Antibody Fv variants against a Listeria VRR-NUC domain-containing protein

The target was a VRR-NUC domain-containing protein from Listeria: MLEKDIESYLKGKVEKHGGVYLKFTSPGNSGVPDRLVILRRRTIYVELKKPGETLRPKQEYWAKKLRKLGHTVYVIDSKWQVDAFIKNEVLRK

The starting Fv, with VH and VL each numbered sequentially: VH: QVQLQESGPGLVKPSQTLSLTCSFSGFSIDSISEGAGWIRQPSGKGLEWLAHIFDTDATLYNPSLKSRLTISKDTSKNQVSLKITSVTAADTAVYFCAHLPIPGSYFAYWGQGTLVTVSS VL: DIQMTQSTSSLSASVGDRVTITCRASQSVDSYLNWYQQKPGKAVKLLIYYASRLQSGVPSRFSGSGSGTDYTLTISSLQQEDFATYFCQQAPGSPLTFGQGTKLEIK

This is the structural model for those sequences.
Amino acid sequence: MLEKDIESYLKGKVEKHGGVYLKFTSPGNSGVPDRLVILRRRTIYVELKKPGETLRPKQEYWAKKLRKLGHTVYVIDSKWQVDAFIKNEVLRK
Amino acid sequence: QVQLQESGPGLVKPSQTLSLTCSFSGFSIDSISEGAGWIRQPSGKGLEWLAHIFDTDATLYNPSLKSRLTISKDTSKNQVSLKITSVTAADTAVYFCAHLPIPGSYFAYWGQGTLVTVSS
Amino acid sequence: DIQMTQSTSSLSASVGDRVTITCRASQSVDSYLNWYQQKPGKAVKLLIYYASRLQSGVPSRFSGSGSGTDYTLTISSLQQEDFATYFCQQAPGSPLTFGQGTKLEIK
């Protein structure tokens, strides 16, 4: 299963439930999460990884920093993790 | 060094609730990109995944056990727990807890397992 | 559910042998396939993840290969401590599922 298949699965699920799925970049800030999921009154950061890849130090730094500021950050490399994300963030009111 | 230790009741009567606890050392269960899950193995049989809890508190359950399962974590004790309600003889197994690094869907470290017998 | 089939339930071999254990998925798992070693009374040990990546601390005589539905675990020169039961496990499907195991016995 390719990274693009995981992204298409995530994007499709988010949009099916009325959410917004966006690419996120911050020039000069290597390691920021590369996607945003925007739901009613919530913005969730998502780091997509190639299958079996671990977080690099810069990615871990940004995830921890965003969480300390009260933001939700998910790290996803499989459909299994997408299902967990949808159940807990998109379907739960 | 990551280590996991299961703790359980050993013997449970049918229809009761089975409660299991996994204690972790060498990492915090609440650390970014860390997760924990439960797997069981009936005597002489294969491994069956039961449940997983992620660092975000998201949960997933094996649908074959439907709503009988509850996984939770206690970050102050660095522990993960599993409850199985309405147990029968079919729930007799060795129960393992395991650590899944995120991203990843592999069980990187396992406990030694604890036997739970469901008997009258 | 994705079924994982290990066609051989028991395999006999001698120290020094090259051993191959196979695993087949009921549908493509796109290399999201892991291998584990189980010995009685001990914690299960991860050997290979993502079809071919060697877990830290695992001897280089272990290797994994395959794609799609067909995967193999190879032990290039069997050692005394390698007699155990070996399981494959798939990750893209929920629930996560394991092969039924292949017991490697001393000949």

All structures and binding outcomes here were predicted, and none was measured.

1. In this binder, VL Y32→E was predicted to leave binding about the same. The CDR-L1 tyrosine had lain against target M1, P51 and S78 and hydrogen-bonded to the D77 backbone. Glutamate kept only M1, and VH G104 lost its backbone bond to target D77, so these contacts appeared dispensable here. The starting design remained the baseline.

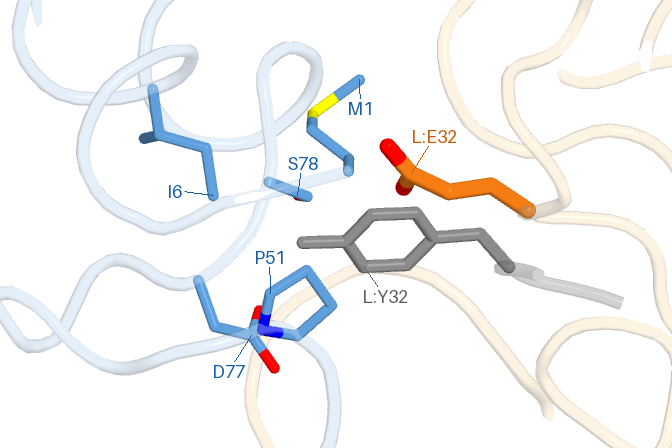
VL Y32→E near target M1, P51, D77 and S78, with the old side chain gray, the new one orange and target residues blue. Here and below, any dashes link polar atoms that lie close in one sampled model; the text goes by what most predictions agree on, which may be fewer bonds.

2. Predicted binding with VH P103→E/VL D30→G worsened sharply. The proline had rested on target V75 and the aspartate on target M1, but the mutant could not be placed reliably. A carboxylate beside valine may have been costly, although the two changes could not be judged separately.

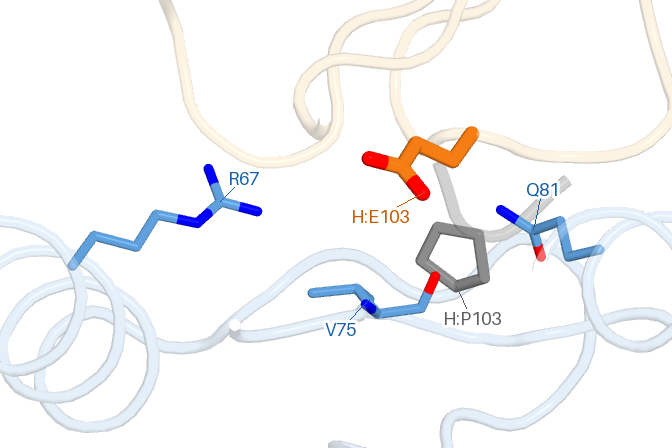
VH P103→E near target R67, V75 and Q81, with the old binder laid onto the new pose.

3. Swapping in VH S33→G/VL G93→L gave a stronger predicted binder. VH position 33 only grazed the target with either residue. In CDR-L3, leucine reached target K79, where glycine had made no lasting contact, and VL P92 gained a main-chain hydrogen bond with target W80, while VH W49 lost touch with that tryptophan. Leucine against the aliphatic stem of lysine could have helped seat the loop, but neither change was tested alone. Both entered the baseline.

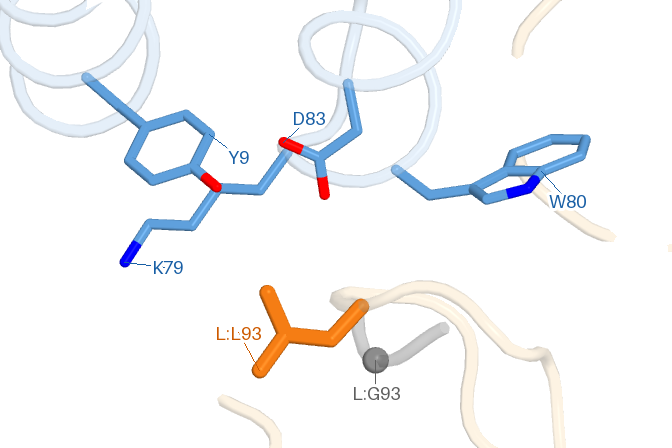
VL G93→L with target Y9, K79, W80 and D83.

4. The VH T56→V mutant looked like a step backward in the prediction. Threonine had both touched and hydrogen-bonded to target Y74, whereas the similarly sized valine kept only the packing. The missing hydroxyl was the likely cost, and a new contact between VH I102 and target L55 did not compensate.

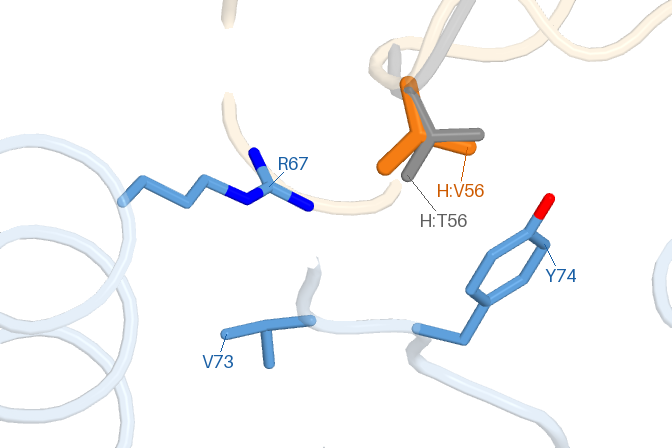
VH T56→V with target R67, V73 and Y74.

5. The VH T59→E mutant was classed as neutral for predicted affinity. This CDR-H2 position had bonded to target K87 and N88 through its backbone, which may explain its tolerance, and glutamate retained the N88 bond. CDR-H3 traded contacts at target V75 and D77 for others at L55 and G52. The baseline stood.

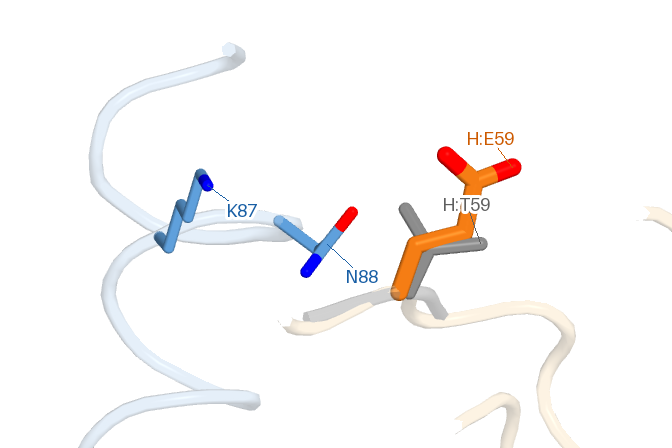
VH T59→E with target K87 and N88.

6. In this binder, VH H52→V boosted predicted binding and joined the baseline. Both residues met target W80, but a compact, nonpolar valine may have accommodated the indole better, as VL A91 gained a backbone bond to that residue. CDR-H3 picked up target L55 and G52 while giving up contacts at V75 and D77, and VH F54 left target A84.

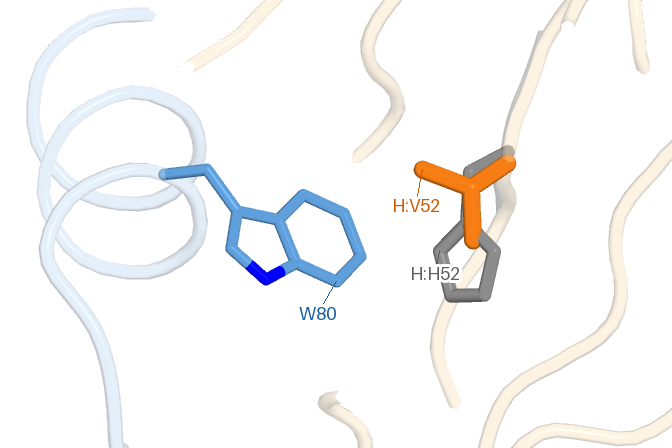
VH H52→V beside target W80.

7. Modelled binding with VH F54→W/VH S105→E fell steeply. The larger ring extended from target W80 to Q81 and A84. However, serine's hydrogen bonds to target D77 and S78 gave way to a carboxylate close to D77, and the bonds from VL A91 and P92 to target W80 and from VH T56 to target Y74 disappeared. Charge repulsion was a plausible cause, though it was not isolated.

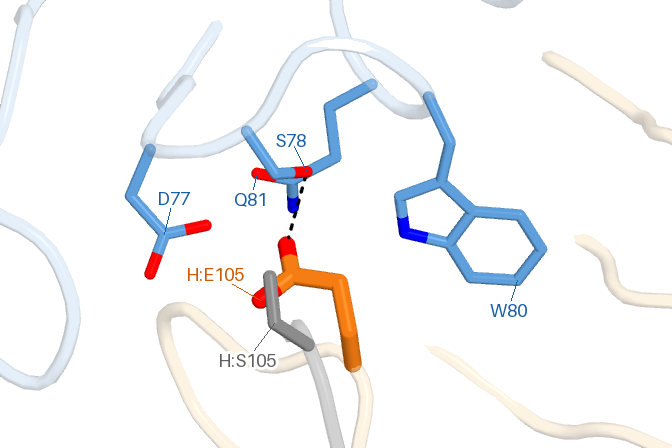
VH S105→E with target D77, S78, W80 and Q81.

8. With VH L100→G swapped in, the binder was predicted to be weaker. This CDR-H3 leucine had pressed against target W80, and glycine made no persistent contact, probably leaving a gap beside the ring. VH T59 also lost its bonds to target K87.

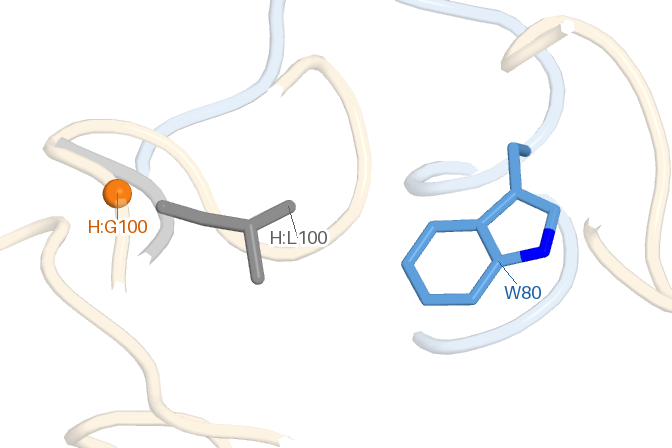
VH L100→G beside target W80.

9. The VH P103→I/VH G104→S mutant looked like a setback for computed binding. Proline had touched target G52 and D77, while isoleucine spread over K49, E53, T54, L55, V75 and D77. Serine preserved the backbone bond to target Q81, but neighbouring VH S105 lost its bonds to target D77 and S78. Broader packing apparently could not make up for a disturbed loop.

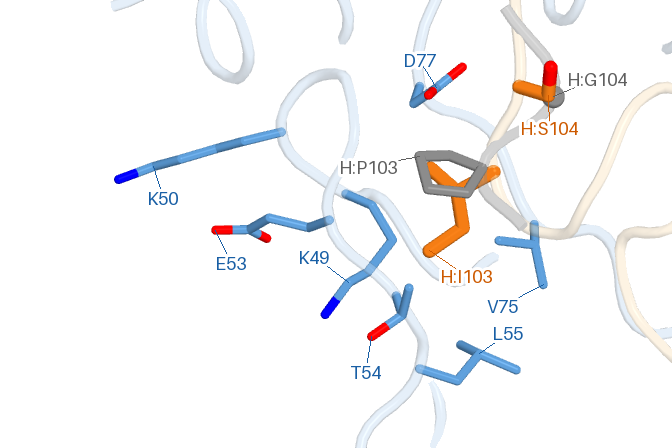
VH P103→I/VH G104→S with target K49, E53, T54, L55, V75 and D77.

10. The VL L96→Y mutant was classed as strongly affinity-reducing in the prediction. Leucine had sat against target W80, and with tyrosine no dependable binding orientation emerged. The bulkier, more polar ring may have crowded the space for the tryptophan.

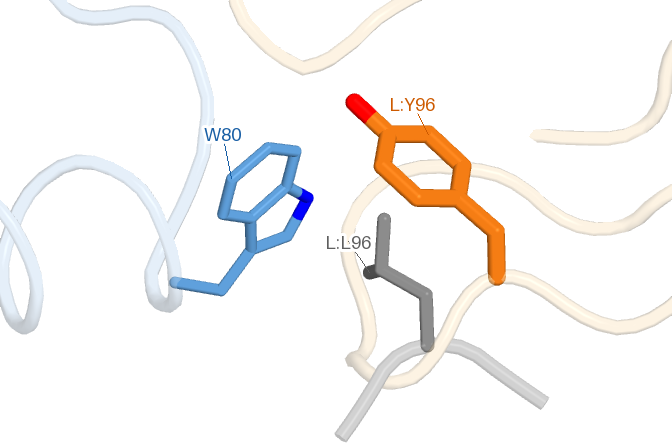
VL L96→Y beside target W80.

11. In this binder, VH P103→K/VH G104→E greatly reduced predicted binding. Lysine lay along target E53 and T54 in place of proline's contacts with G52 and D77. Glutamate kept the backbone bond to target Q81 and added bonds to G52 and D77, but brought its charge close to that aspartate. Repulsion may have outweighed those bonds, though losing the proline or the CDR-L1 contacts with target M1 could also have mattered.

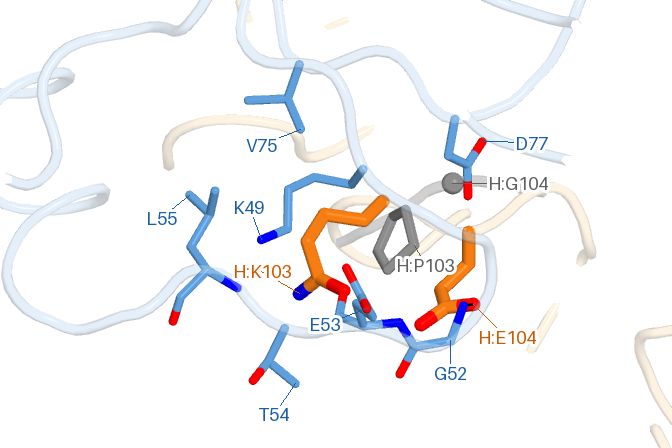
VH P103→K/VH G104→E with target G52, E53, T54 and D77.

12. Predicted binding with VH A58→Q worsened greatly. Alanine had fitted against target Y74 and N88, and glutamine kept only N88. On either side, VH T56 lost its hydrogen bond to target Y74 and VH T59 its bonds to target K87, suggesting that the longer side chain displaced this stretch of CDR-H2.

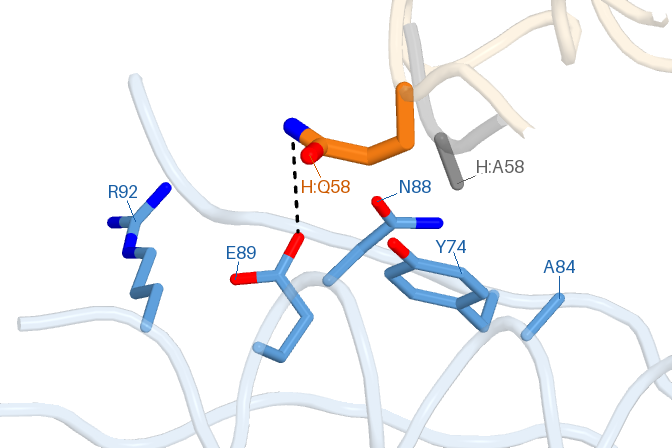
VH A58→Q with target Y74, A84 and N88.

13. Swapping in VL P92→E made a stronger binder in the prediction, and this became the baseline. Glutamate retained the main-chain hydrogen bond with target W80 and added a salt bridge to target K79, the likeliest source of the gain. Elsewhere, VH P103 shifted from target G52 to K49 and V75, and VH S105 came against target W80.

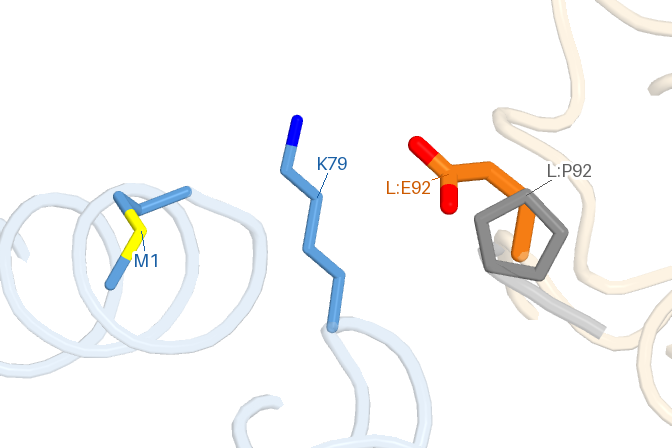
VL P92→E with target M1 and K79.

14. Frankly, the VH G104→F mutant looked like a large step backward in modelled binding. Glycine's backbone had bonded to target D77 and Q81. Phenylalanine kept the Q81 bond and leaned on that residue, but the D77 bond went, as did the one from VH S105 to target S78. The loop probably needed glycine's small size or conformational freedom.

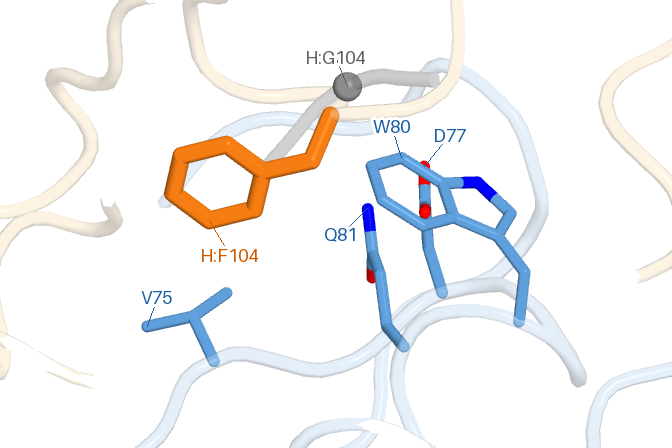
VH G104→F with target V75, D77, W80 and Q81.

15. The VL A91→S/VL L96→M mutant was classed as lowering predicted affinity. Alanine had only brushed target S78 and W80, whereas serine made a backbone bond to W80. Methionine contacted that tryptophan as leucine had. Apart from VH I32 losing target L55, the contacts offered little explanation for the decline.

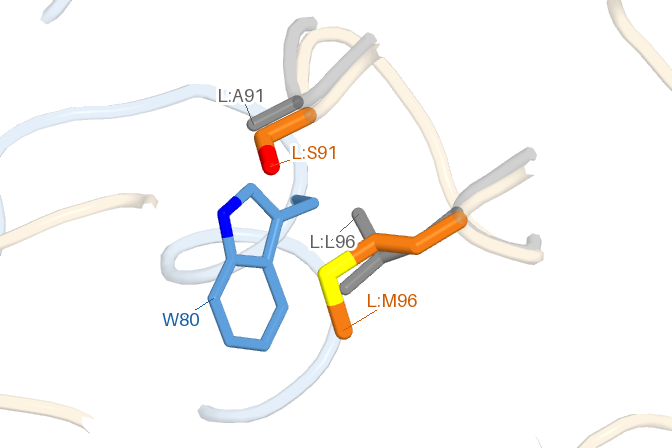
VL A91→S/VL L96→M beside target W80.

16. In this binder, VH A58→V cut predicted binding severely. Valine kept alanine's contacts with target Y74 and N88 and added A84, but VH T59 lost its backbone bond to target N88. Together with the glutamine result, this suggested room for little more than a methyl group against the target helix.

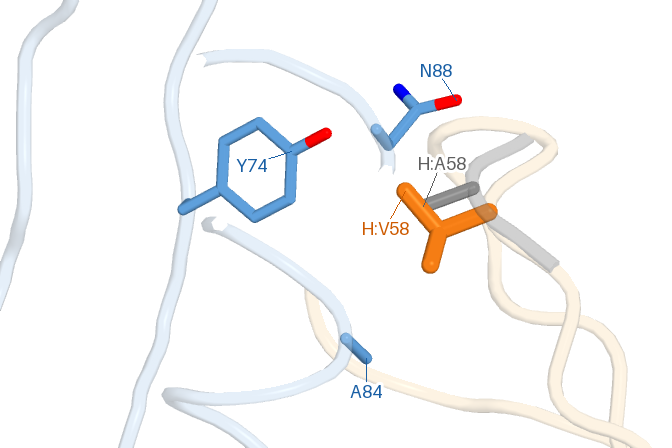
VH A58→V with target Y74, A84 and N88.

17. Computed binding with VH F54→W/VH P103→L worsened. Tryptophan held target W80 and A84 but lost Q81, while leucine added target E53 to proline's contacts with K49, T54 and V75. These modest differences did not reveal which change was responsible.

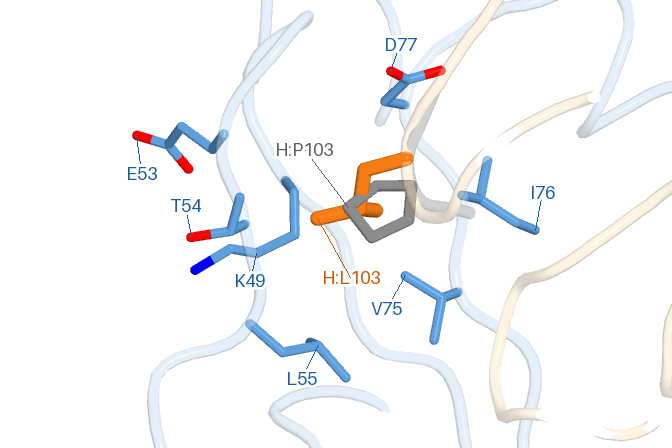
VH P103→L with target K49, E53, T54 and V75.

18. With VL S94→R swapped in, the binder ended up far weaker in the prediction. Both residues only skimmed target W80, so the local contacts did not explain the loss. Farther away, VH P103 slid from target K49 and V75 to G52, and VH S105 lost its hydrogen bond to target W80, hinting at an indirect effect.

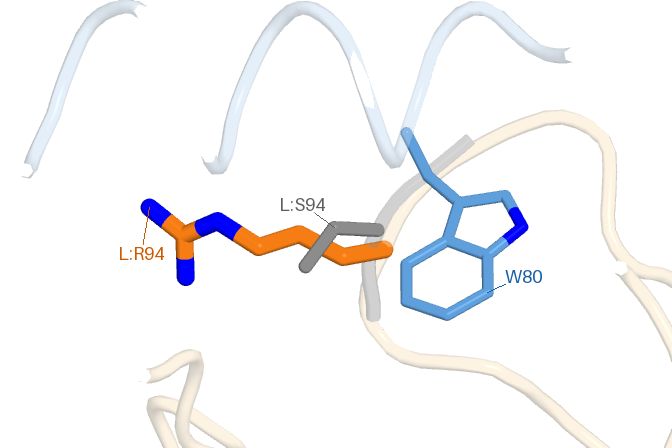
VL S94→R beside target W80.

The best design overall was mutant 13, carrying VH S33→G/VH H52→V/VL P92→E/VL G93→L. It was predicted to bind far better than the start, with a confidently modelled interface.

Its sequence was: VH: QVQLQESGPGLVKPSQTLSLTCSFSGFSIDSIGEGAGWIRQPSGKGLEWLAVIFDTDATLYNPSLKSRLTISKDTSKNQVSLKITSVTAADTAVYFCAHLPIPGSYFAYWGQGTLVTVSS VL: DIQMTQSTSSLSASVGDRVTITCRASQSVDSYLNWYQQKPGKAVKLLIYYASRLQSGVPSRFSGSGSGTDYTLTISSLQQEDFATYFCQQAELSPLTFGQGTKLEIK

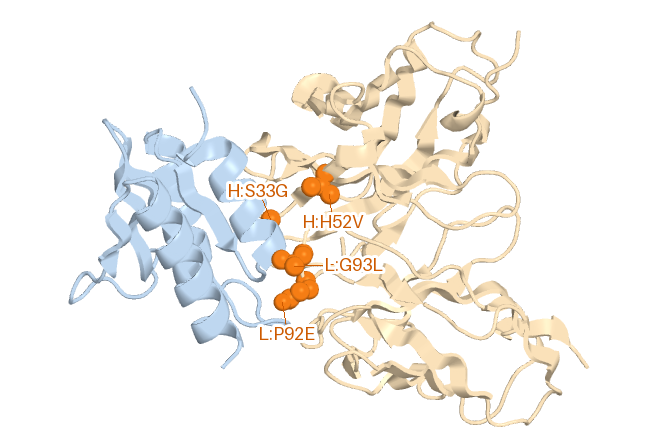
The final complex, with the target pale blue, the binder pale orange and side chains that differ from the start as orange spheres.

The predictions favored a close-fitting hydrophobic surround for target W80, formed by VH V52, F54, L60 and L100 and VL L96. Valine did better than histidine at VH 52, while removing the side chain at VH 100 or placing tyrosine at VL 96 was costly. Next door, target K79 was best served by an acid at VL 92, alongside a leucine at VL 93 that arrived together with VH G33.

In CDR-H2, the predictions favored a hydroxyl at VH 56 facing target Y74 and a small alanine at VH 58, with the VH T59 backbone bonding to target K87 and N88. VH I32 packing and the salt bridge from VH D55 to target R67 appeared in both the starting and final designs, but neither position was varied. In CDR-H3, the preferred tip was VH P103, G104 and S105, with the last two hydrogen-bonding around target D77, S78 and Q81, although only the glycine was tested alone. The predictions argued against acids at VH 104 or 105 near target D77, bulk at VH 58 or 104, and arginine at VL 94. Added packing generally did not help when it cost the neighbouring hydrogen bonds.